The target is the regulatory protein RecX from Eubacteriales, and the sequence used may represent a single domain of it.

Target sequence: MRQRQPGKDAEKSGDIKRARHRALHILERSDRTEKELRAKLEQNYKPEAVEDAVAYVKKYHYLDDMRYTVNYLNSRGRVKSRRQVEQELLYKKGISKEILEEALQEAEPQDEREQIRRWMEKKQIHPETASQDELRKFYLFLMRRGFRSEDILSEIRVAAF

Starting minibinder sequence: MSKKLTRKEQLEAFIEALKEFHKASEEVFEKYEGNEDKAKEKNAELEALYDAFEERQDEIKAAPA

Predicted complex (target, then binder):
């Protein structure tokens, strides 16, 4: 199997048709944000070809940050807190605040207190009998997943009493 | 004489200790916001907060119903 050479990868093509085909190929395999697509195309194509390819796939709706964001909120919002998902979209995926705010209105609502209850069941946490160590570990687990401290403690209290 | 706590009272004290730990941790994050070169100092303060929380937890455990 032949490996790519670093020196050869430094040369970039201005070929508009090839950049468009590359963009389509990438998007056929998975949905991407504009930031992600640009990053992949910039590895091998000059700015003019990258801008043309991005405009092309946006024009024909193969690339759509709004669609991506709504789908991400619906899928990831089932297992992560809204705060965590929003931070990932803004700071890892390159979604603008304006798109995020609009997408939040369109996405399916998520009940984070219900998500905490589902985690409590899945991890077999029974606050009425659980040790303090078990509750501490559960609390910290959910905090790392971005749940709000107030919501976690409220659900522990409700389940214990 | 040490005060005896019911199970409910122990859980309430534990929940309150977690609330206090969280609030104090938030203040440390705010104190060091924008000071990425001070990560070692920030982590030391957070470790001290966690140690204080564990000590409080041990006190609650030592007062069973």
């Amino acid at each position: 199997m032949r490996q790519r050479q670093p020196g050869k990868d430094a040369e970039k093509s201005g070929d508009i048709k090839r950049a468009r085909h590359r963009a389509l190929h990438i998007l056929e395999r998975s949905d991407r944000t504009e930031k992600e697509l640009r990053a992949k195309l910039e590895q091998n194509y000059k700015p003019e070809a990258v801008e043309d390819a991005v405009a092309y796939v946006k024009k024909y709706h193969y690339l759509d940050d709004m669609r991506y964001t709504v789908n991400y909120l619906n899928s990831r919002g089932r297992v992560k807190s809204r705060r965590q998902v929003e931070q990932e979209l803004l700071y890892k995926k390159g979604i603008s605040k304006e798109i995020l705010e609009e997408a939040l209105q369109e996405a399916e609502p998520q009940d984070e207190r219900e998500q905490i209850r589902r985690w409590m069941e899945k991890k077999q946490i029974h606050p009425e009998t659980a040790s303090q160590d078990e509750l501490r570990k559960f609390y910290l687990f959910l905090m790392r997943r971005g749940f709000r401290s107030e919501d976690i403690l409220s659900e522990i209290r409700v389940a214990a009493f | 004489m040490s005060k005896k706590l019911t199970r409910k009272e122990q859980l309430e004290a534990f929940i309150e200790a977690l609330k206090e730990f969280h609030k104090a941790s938030e203040e440390v994050f705010e104190k060091y916001e924008g000071n990425e070169d001070k990560a070692k100092e920030k982590n030391a303060e957070l470790e001290a907060l966690y140690d204080a929380f564990e000590e409080r937890q041990d006190e609650i455990k030592a007062a069973p119903a």

Every structure and every effect on binding described here is predicted by computation, not measured.

The L11V mutation makes the modelled interaction much weaker than that of the starting design, which serves as the template. In the template, Leu11 on the binder's first helix rests against the aromatic ring of target Phe161, whereas the mutant cannot be placed on the target with confidence. Valine is also hydrophobic, but it is shorter and branches next to the backbone, so it may both fall short of the ring and suit the helix less well.

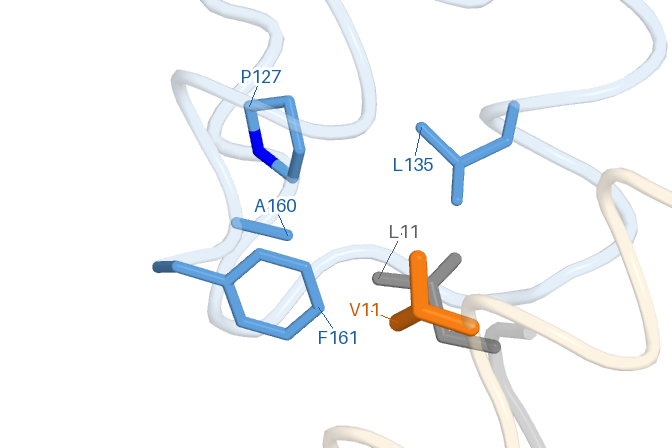
The L11V site with target Pro127, Leu135, Ala160 and Phe161, showing the old side chain in gray, the new one in orange and the target's residues in blue. In every panel, a dashed line is a polar contact in that particular model; the discussion ignores those that don't recur across predictions.

R7L is predicted to be very harmful. Binder Arg7, in the first helix, lies against Thr129 in a target loop and hydrogen-bonds to the backbone of Pro127, Glu128 and Ala130 in the same loop. An arginine guanidinium group can donate hydrogen bonds in several directions at once, which suits a cluster of backbone carbonyls. The leucine side chain can donate none, a likely reason why no reliable complex emerges for this mutant.

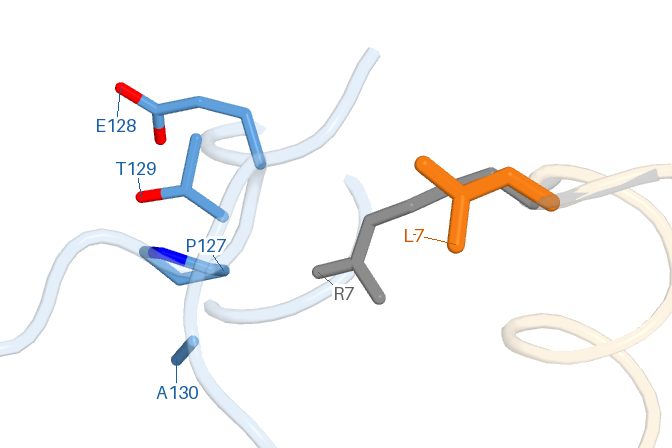
R7L beside target Pro127, Glu128, Thr129 and Ala130, with the mutant superimposed on the template's pose.

With L18M/D58A, the modelled interaction weakens sharply. Binder Leu18 normally makes hydrophobic contact with target Tyr139 and Leu153, while Asp58, on the binder's second helix, has no persistent partner on the target. The mutant's binding mode is uncertain. A flexible, unbranched methionine may fit the space less snugly than leucine, but the two mutations are not tested separately, so a contribution from D58A cannot be excluded.

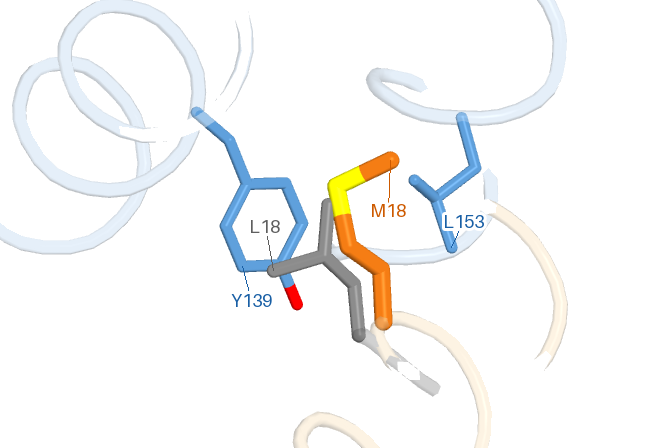
The L18M site with target Tyr139 and Leu153.

I60M carries a large predicted penalty. Ile60, in the binder's second helix, only grazes target Gln132 in the template, yet its replacement leaves the complex without a dependable geometry. So marginal a contact does not explain so large an effect. The longer methionine might crowd the edge of the interface or disturb the binder's own packing.

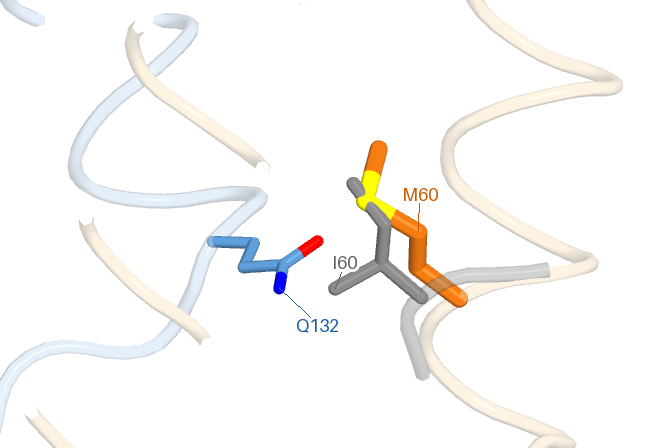
The I60M site with target Gln132.

The Q57D mutant has a far weaker modelled interaction than the template. Binder Gln57 extends from the second helix to lie against target Gln132 and hydrogen-bond with Asp133, and no well-defined arrangement is found once it is replaced. Aspartate is shorter, lacks the amide hydrogen-bond donor and would bring a negative charge close to that of Asp133. Any of these differences could contribute.

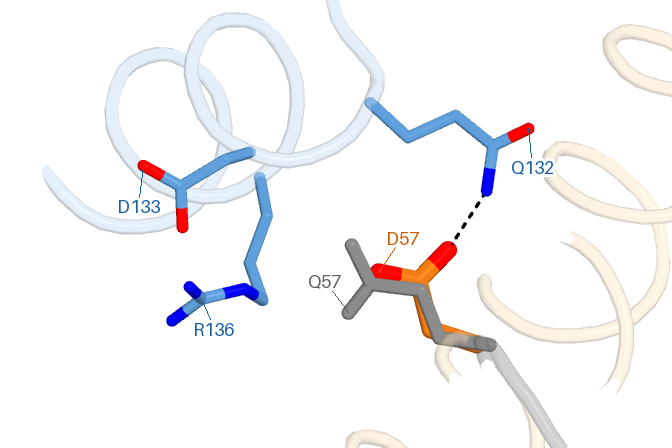
The Q57D site with target Gln132, Asp133 and Arg136.

E12S/Y50F is also expected to be strongly harmful. In the template, binder Glu12 forms a salt bridge with target Arg157 and contacts Phe161, while binder Tyr50 lies against target Arg136 and hydrogen-bonds to it. Serine has neither the charge nor the length of glutamate, and phenylalanine keeps the tyrosine ring but loses its hydroxyl. The mutant thus gives up a polar partner for each of these arginines and has no convincing bound orientation, although the loss cannot be apportioned between the mutations.

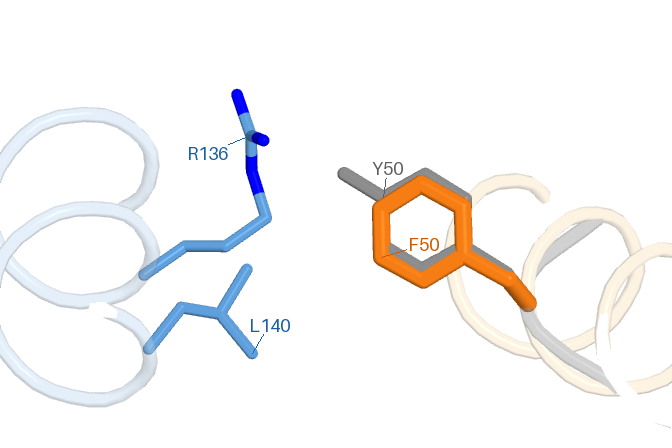
The Y50F site with target Arg136 and Leu140, with the mutant superimposed on the template's pose.

E47Q is predicted to be harmless, leaving the interaction about the same. Neither glutamate nor glutamine at this position in the binder's second helix makes lasting contact with RecX. Removing a charge while preserving size and polarity appears to matter little away from the interface. The mutation brings no advantage and is not carried forward.

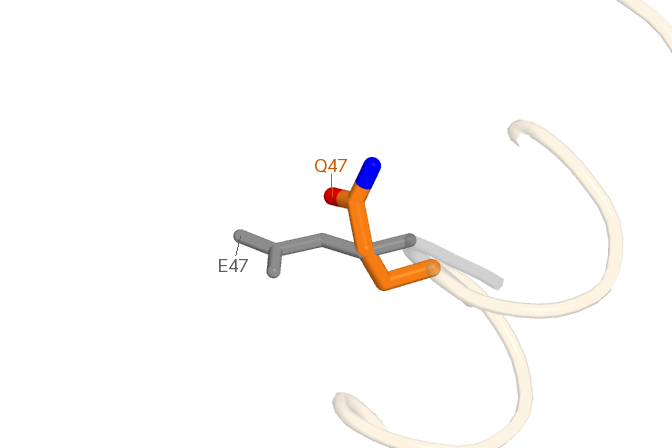
The E47Q site, with no target residue near enough to be drawn.

For Q57S/I60V, the modelled interaction becomes much weaker. Both mutations shorten second-helix side chains near target Gln132, and the mutant's position on the target is unresolved. Serine can form hydrogen bonds but probably cannot reach target Asp133 as Gln57 does, and valine would offer even less to the slight contact made by Ile60. Both positions have already proved sensitive individually, so either mutation could be responsible. The result is consistent with a need for glutamine's length at position 57, without establishing it.

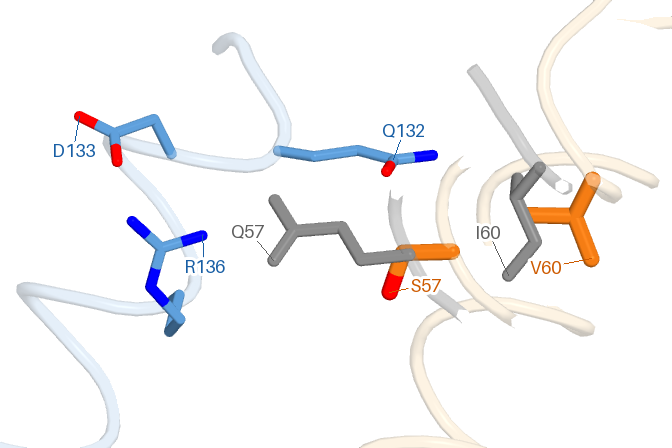
The Q57S/I60V sites with target Gln132, Asp133 and Arg136.

E12Q on its own is predicted to do considerable harm. Glutamine is nearly the same shape as binder Glu12 and could in principle still lie against target Phe161, but it cannot form the salt bridge with Arg157. No trustworthy complex is obtained, which suggests that the negative charge matters here, as the serine-containing double mutant also allows. The contrast with E47Q is instructive: the same chemical change is tolerated at a position with no partner on the target.

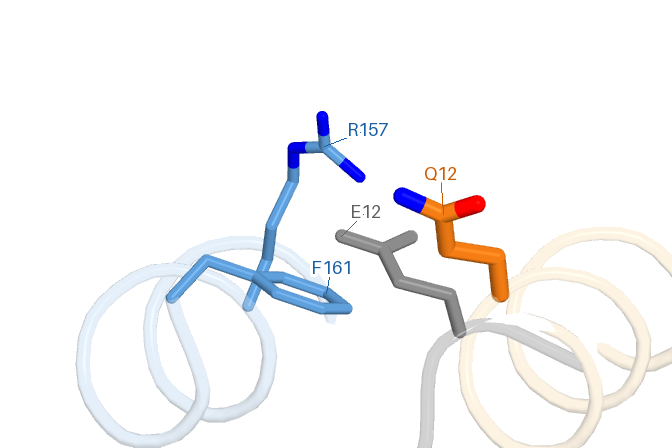
The E12Q site with target Arg157 and Phe161.

The R7K mutation makes the modelled interaction weaker. Lysine retains the positive charge of binder Arg7, but it keeps neither the backbone hydrogen bonds to target Pro127, Glu128 and Ala130 nor the contact with Thr129, and it finds no stable alternative. The predicted loss is smaller than with leucine, so a long, charged side chain may be of some use. Neither replacement matches arginine, however, which points to the reach and hydrogen-bonding geometry of the guanidinium group as what this loop needs.

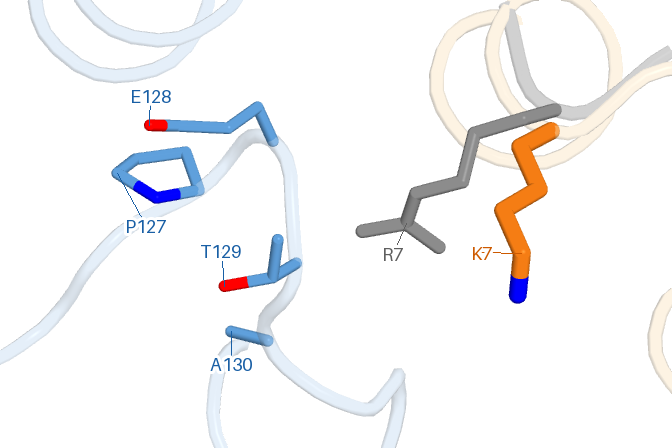
The R7K site with target Pro127, Glu128, Thr129 and Ala130.

L11K/Y50N is predicted to be severely harmful. It puts a charged side chain where binder Leu11 meets target Phe161, and a small amide where the ring of binder Tyr50 meets and hydrogen-bonds to target Arg136. The model cannot settle on how this mutant binds. Together with L11V, the result fits a preference for a leucine-sized hydrophobic residue at position 11, but the loss of the tyrosine could account for some or all of it.

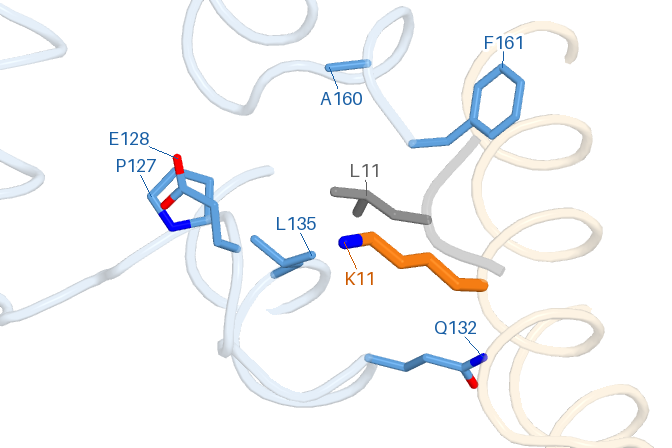
The L11K site with target Pro127, Glu128, Gln132, Leu135, Ala160 and Phe161.

With P64A, the modelled interaction gets stronger. Position 64 is at the end of the binder's second helix, next to the C-terminus, and neither proline nor alanine engages the target consistently, so the contacts do not explain the gain. Proline lacks a backbone amide hydrogen, whereas alanine favors helices, and a better-ordered helix end might steady the nearby binder residues that face target Gln132 and Asp133. The P64A mutant becomes the template.

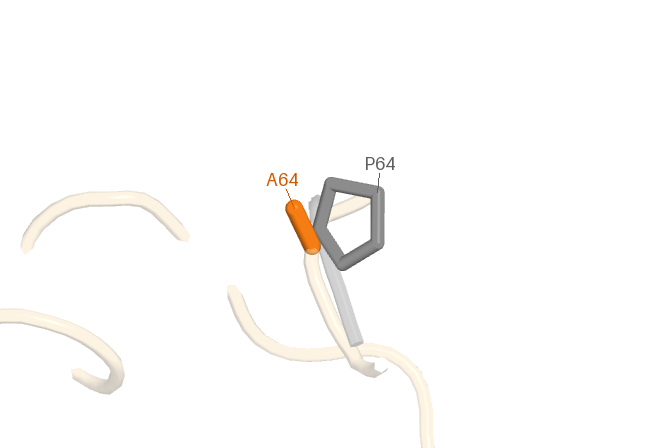
The P64A site, with no target residue near enough to be drawn.

On this template, K61E is predicted to be harmful. Binder Lys61, in the second helix, lies along target Gln132 and forms a salt bridge with Asp133. Glutamate loses the salt bridge and keeps only a glancing contact with Gln132. Replacing an attractive pair with like charges is a plausible cause of the decline, and Lys61 stays in the template.

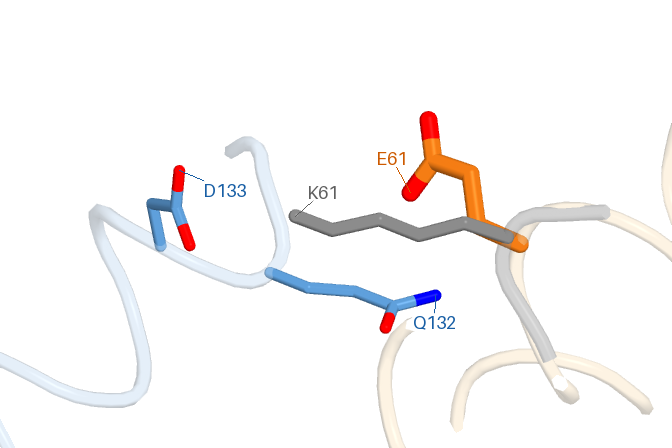
The K61E site with target Gln132 and Asp133.

K61H weakens the modelled interaction greatly, more than glutamate does at the same position. Histidine is shorter and more rigid than lysine and is mostly uncharged at neutral pH, making it a poor substitute in the salt bridge with target Asp133. Charge alone cannot be the explanation, since reversing it costs less. The ring may fit poorly beside target Gln132, but the mutant's placement is too uncertain to confirm this.

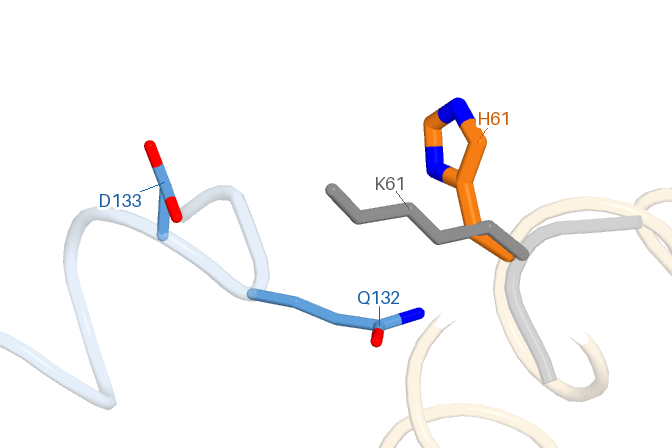
The K61H site with target Gln132 and Asp133.

F53L is predicted to be helpful. Leucine at this position in the binder's second helix maintains the contact that phenylalanine makes with target Arg136, and new contacts appear nearby: binder Tyr50 now meets target Leu140, and binder Glu54 forms a salt bridge with Arg136. The smaller side chain may allow the helix, or the arginine, to settle into a better position. An aromatic ring is evidently not required here, and the design carrying F53L/P64A becomes the template.

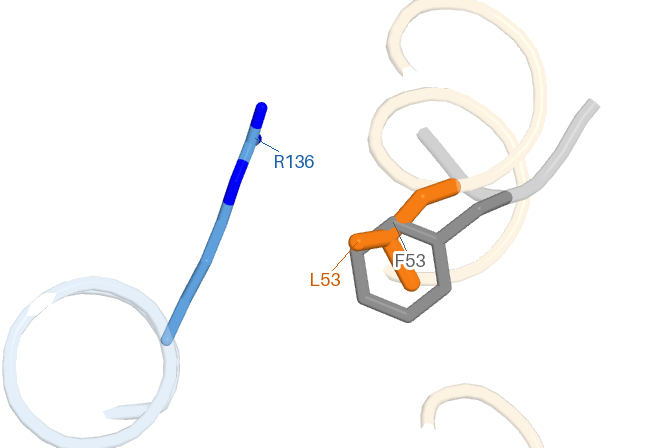
The F53L site with target Arg136.

The E54L/K61E mutant has a stronger modelled interaction than this template and replaces it. Binder Leu54 exchanges the salt bridge with target Arg136 for nonpolar contact with the same residue, and binder Tyr50 regains the hydrogen bond to Arg136 seen in the starting design. Glu61 again gives up the salt bridge with target Asp133 and only brushes Gln132. Since K61E alone is harmful in the earlier prediction, it is tempting to attribute the gain to leucine covering the hydrocarbon portion of the arginine. However, E54L is not tested alone and the template now includes F53L, so the benefit can be assigned only to the pair.

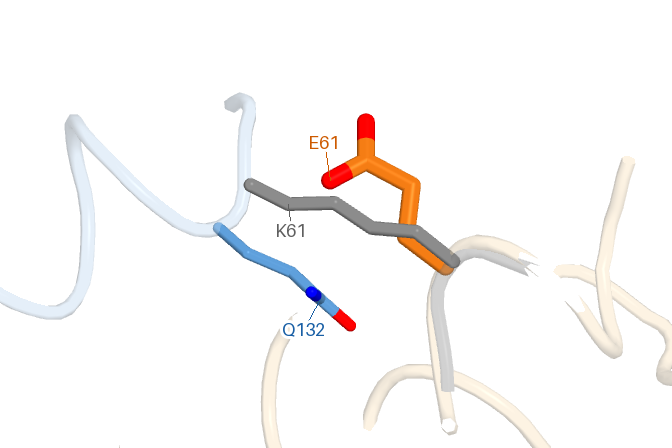
The K61E site with target Gln132, with the previous binder superimposed on the new pose.

The best design overall is F53L/E54L/K61E/P64A, whose modelled interaction is much stronger than that of the starting design and whose interface is predicted with confidence. All of its mutations lie in the second helix. The original first-helix contacts persist, and binder Gln10 adds a hydrogen bond to target Gln132. Binder Gln57 now hydrogen-bonds to Gln132 and Arg136 as well as Asp133, and binder Ile60 sits more fully against Gln132.

Final minibinder sequence: MSKKLTRKEQLEAFIEALKEFHKASEEVFEKYEGNEDKAKEKNAELEALYDALLERQDEIEAAAA

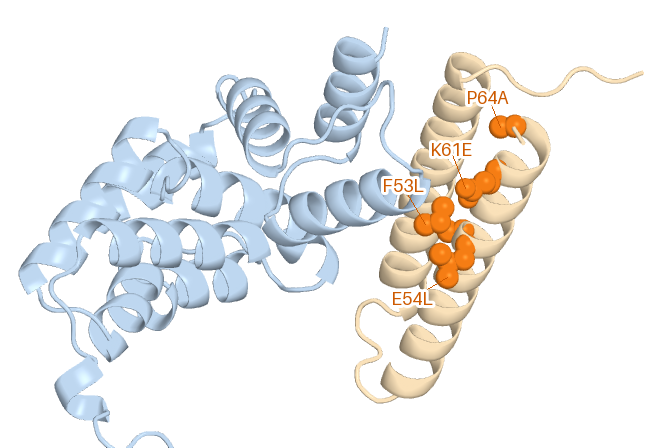
The whole final complex, with the target in pale blue, the binder in pale orange and the side chains that differ from the start as orange spheres.

For this surface of RecX, the predictions favor a first helix that combines specific polar contacts with hydrophobic packing. The preferred binder residues are arginine at position 7 for the backbone of the target's Pro127–Ala130 loop, leucine at 11 for target Phe161, and negatively charged glutamate at 12 for target Arg157. Binder Phe14, Ile15 and Leu18 supply nonpolar contact across target Leu135, Tyr139 and Leu153, although the first two are never varied and Leu18 is changed only in a double mutant.

On the second helix, the predictions favor surrounding target Arg136 with binder Tyr50 and leucines at 53 and 54, with firmer evidence for Leu53 than for the other two. They also favor the long, neutral amide of Gln57 beside target Gln132 and Asp133, isoleucine at 60, and alanine over proline at 64. At position 61, lysine is preferred among single mutations, but its salt bridge is dispensable when glutamate accompanies Leu53 and Leu54. The changes to avoid, according to the models, are shortening the side chains at 11 or 57, neutralizing Glu12, and introducing methionine at 60 or histidine at 61. Chemical similarity is no safeguard at these contacts, as even R7K, L11V and E12Q are predicted to weaken binding.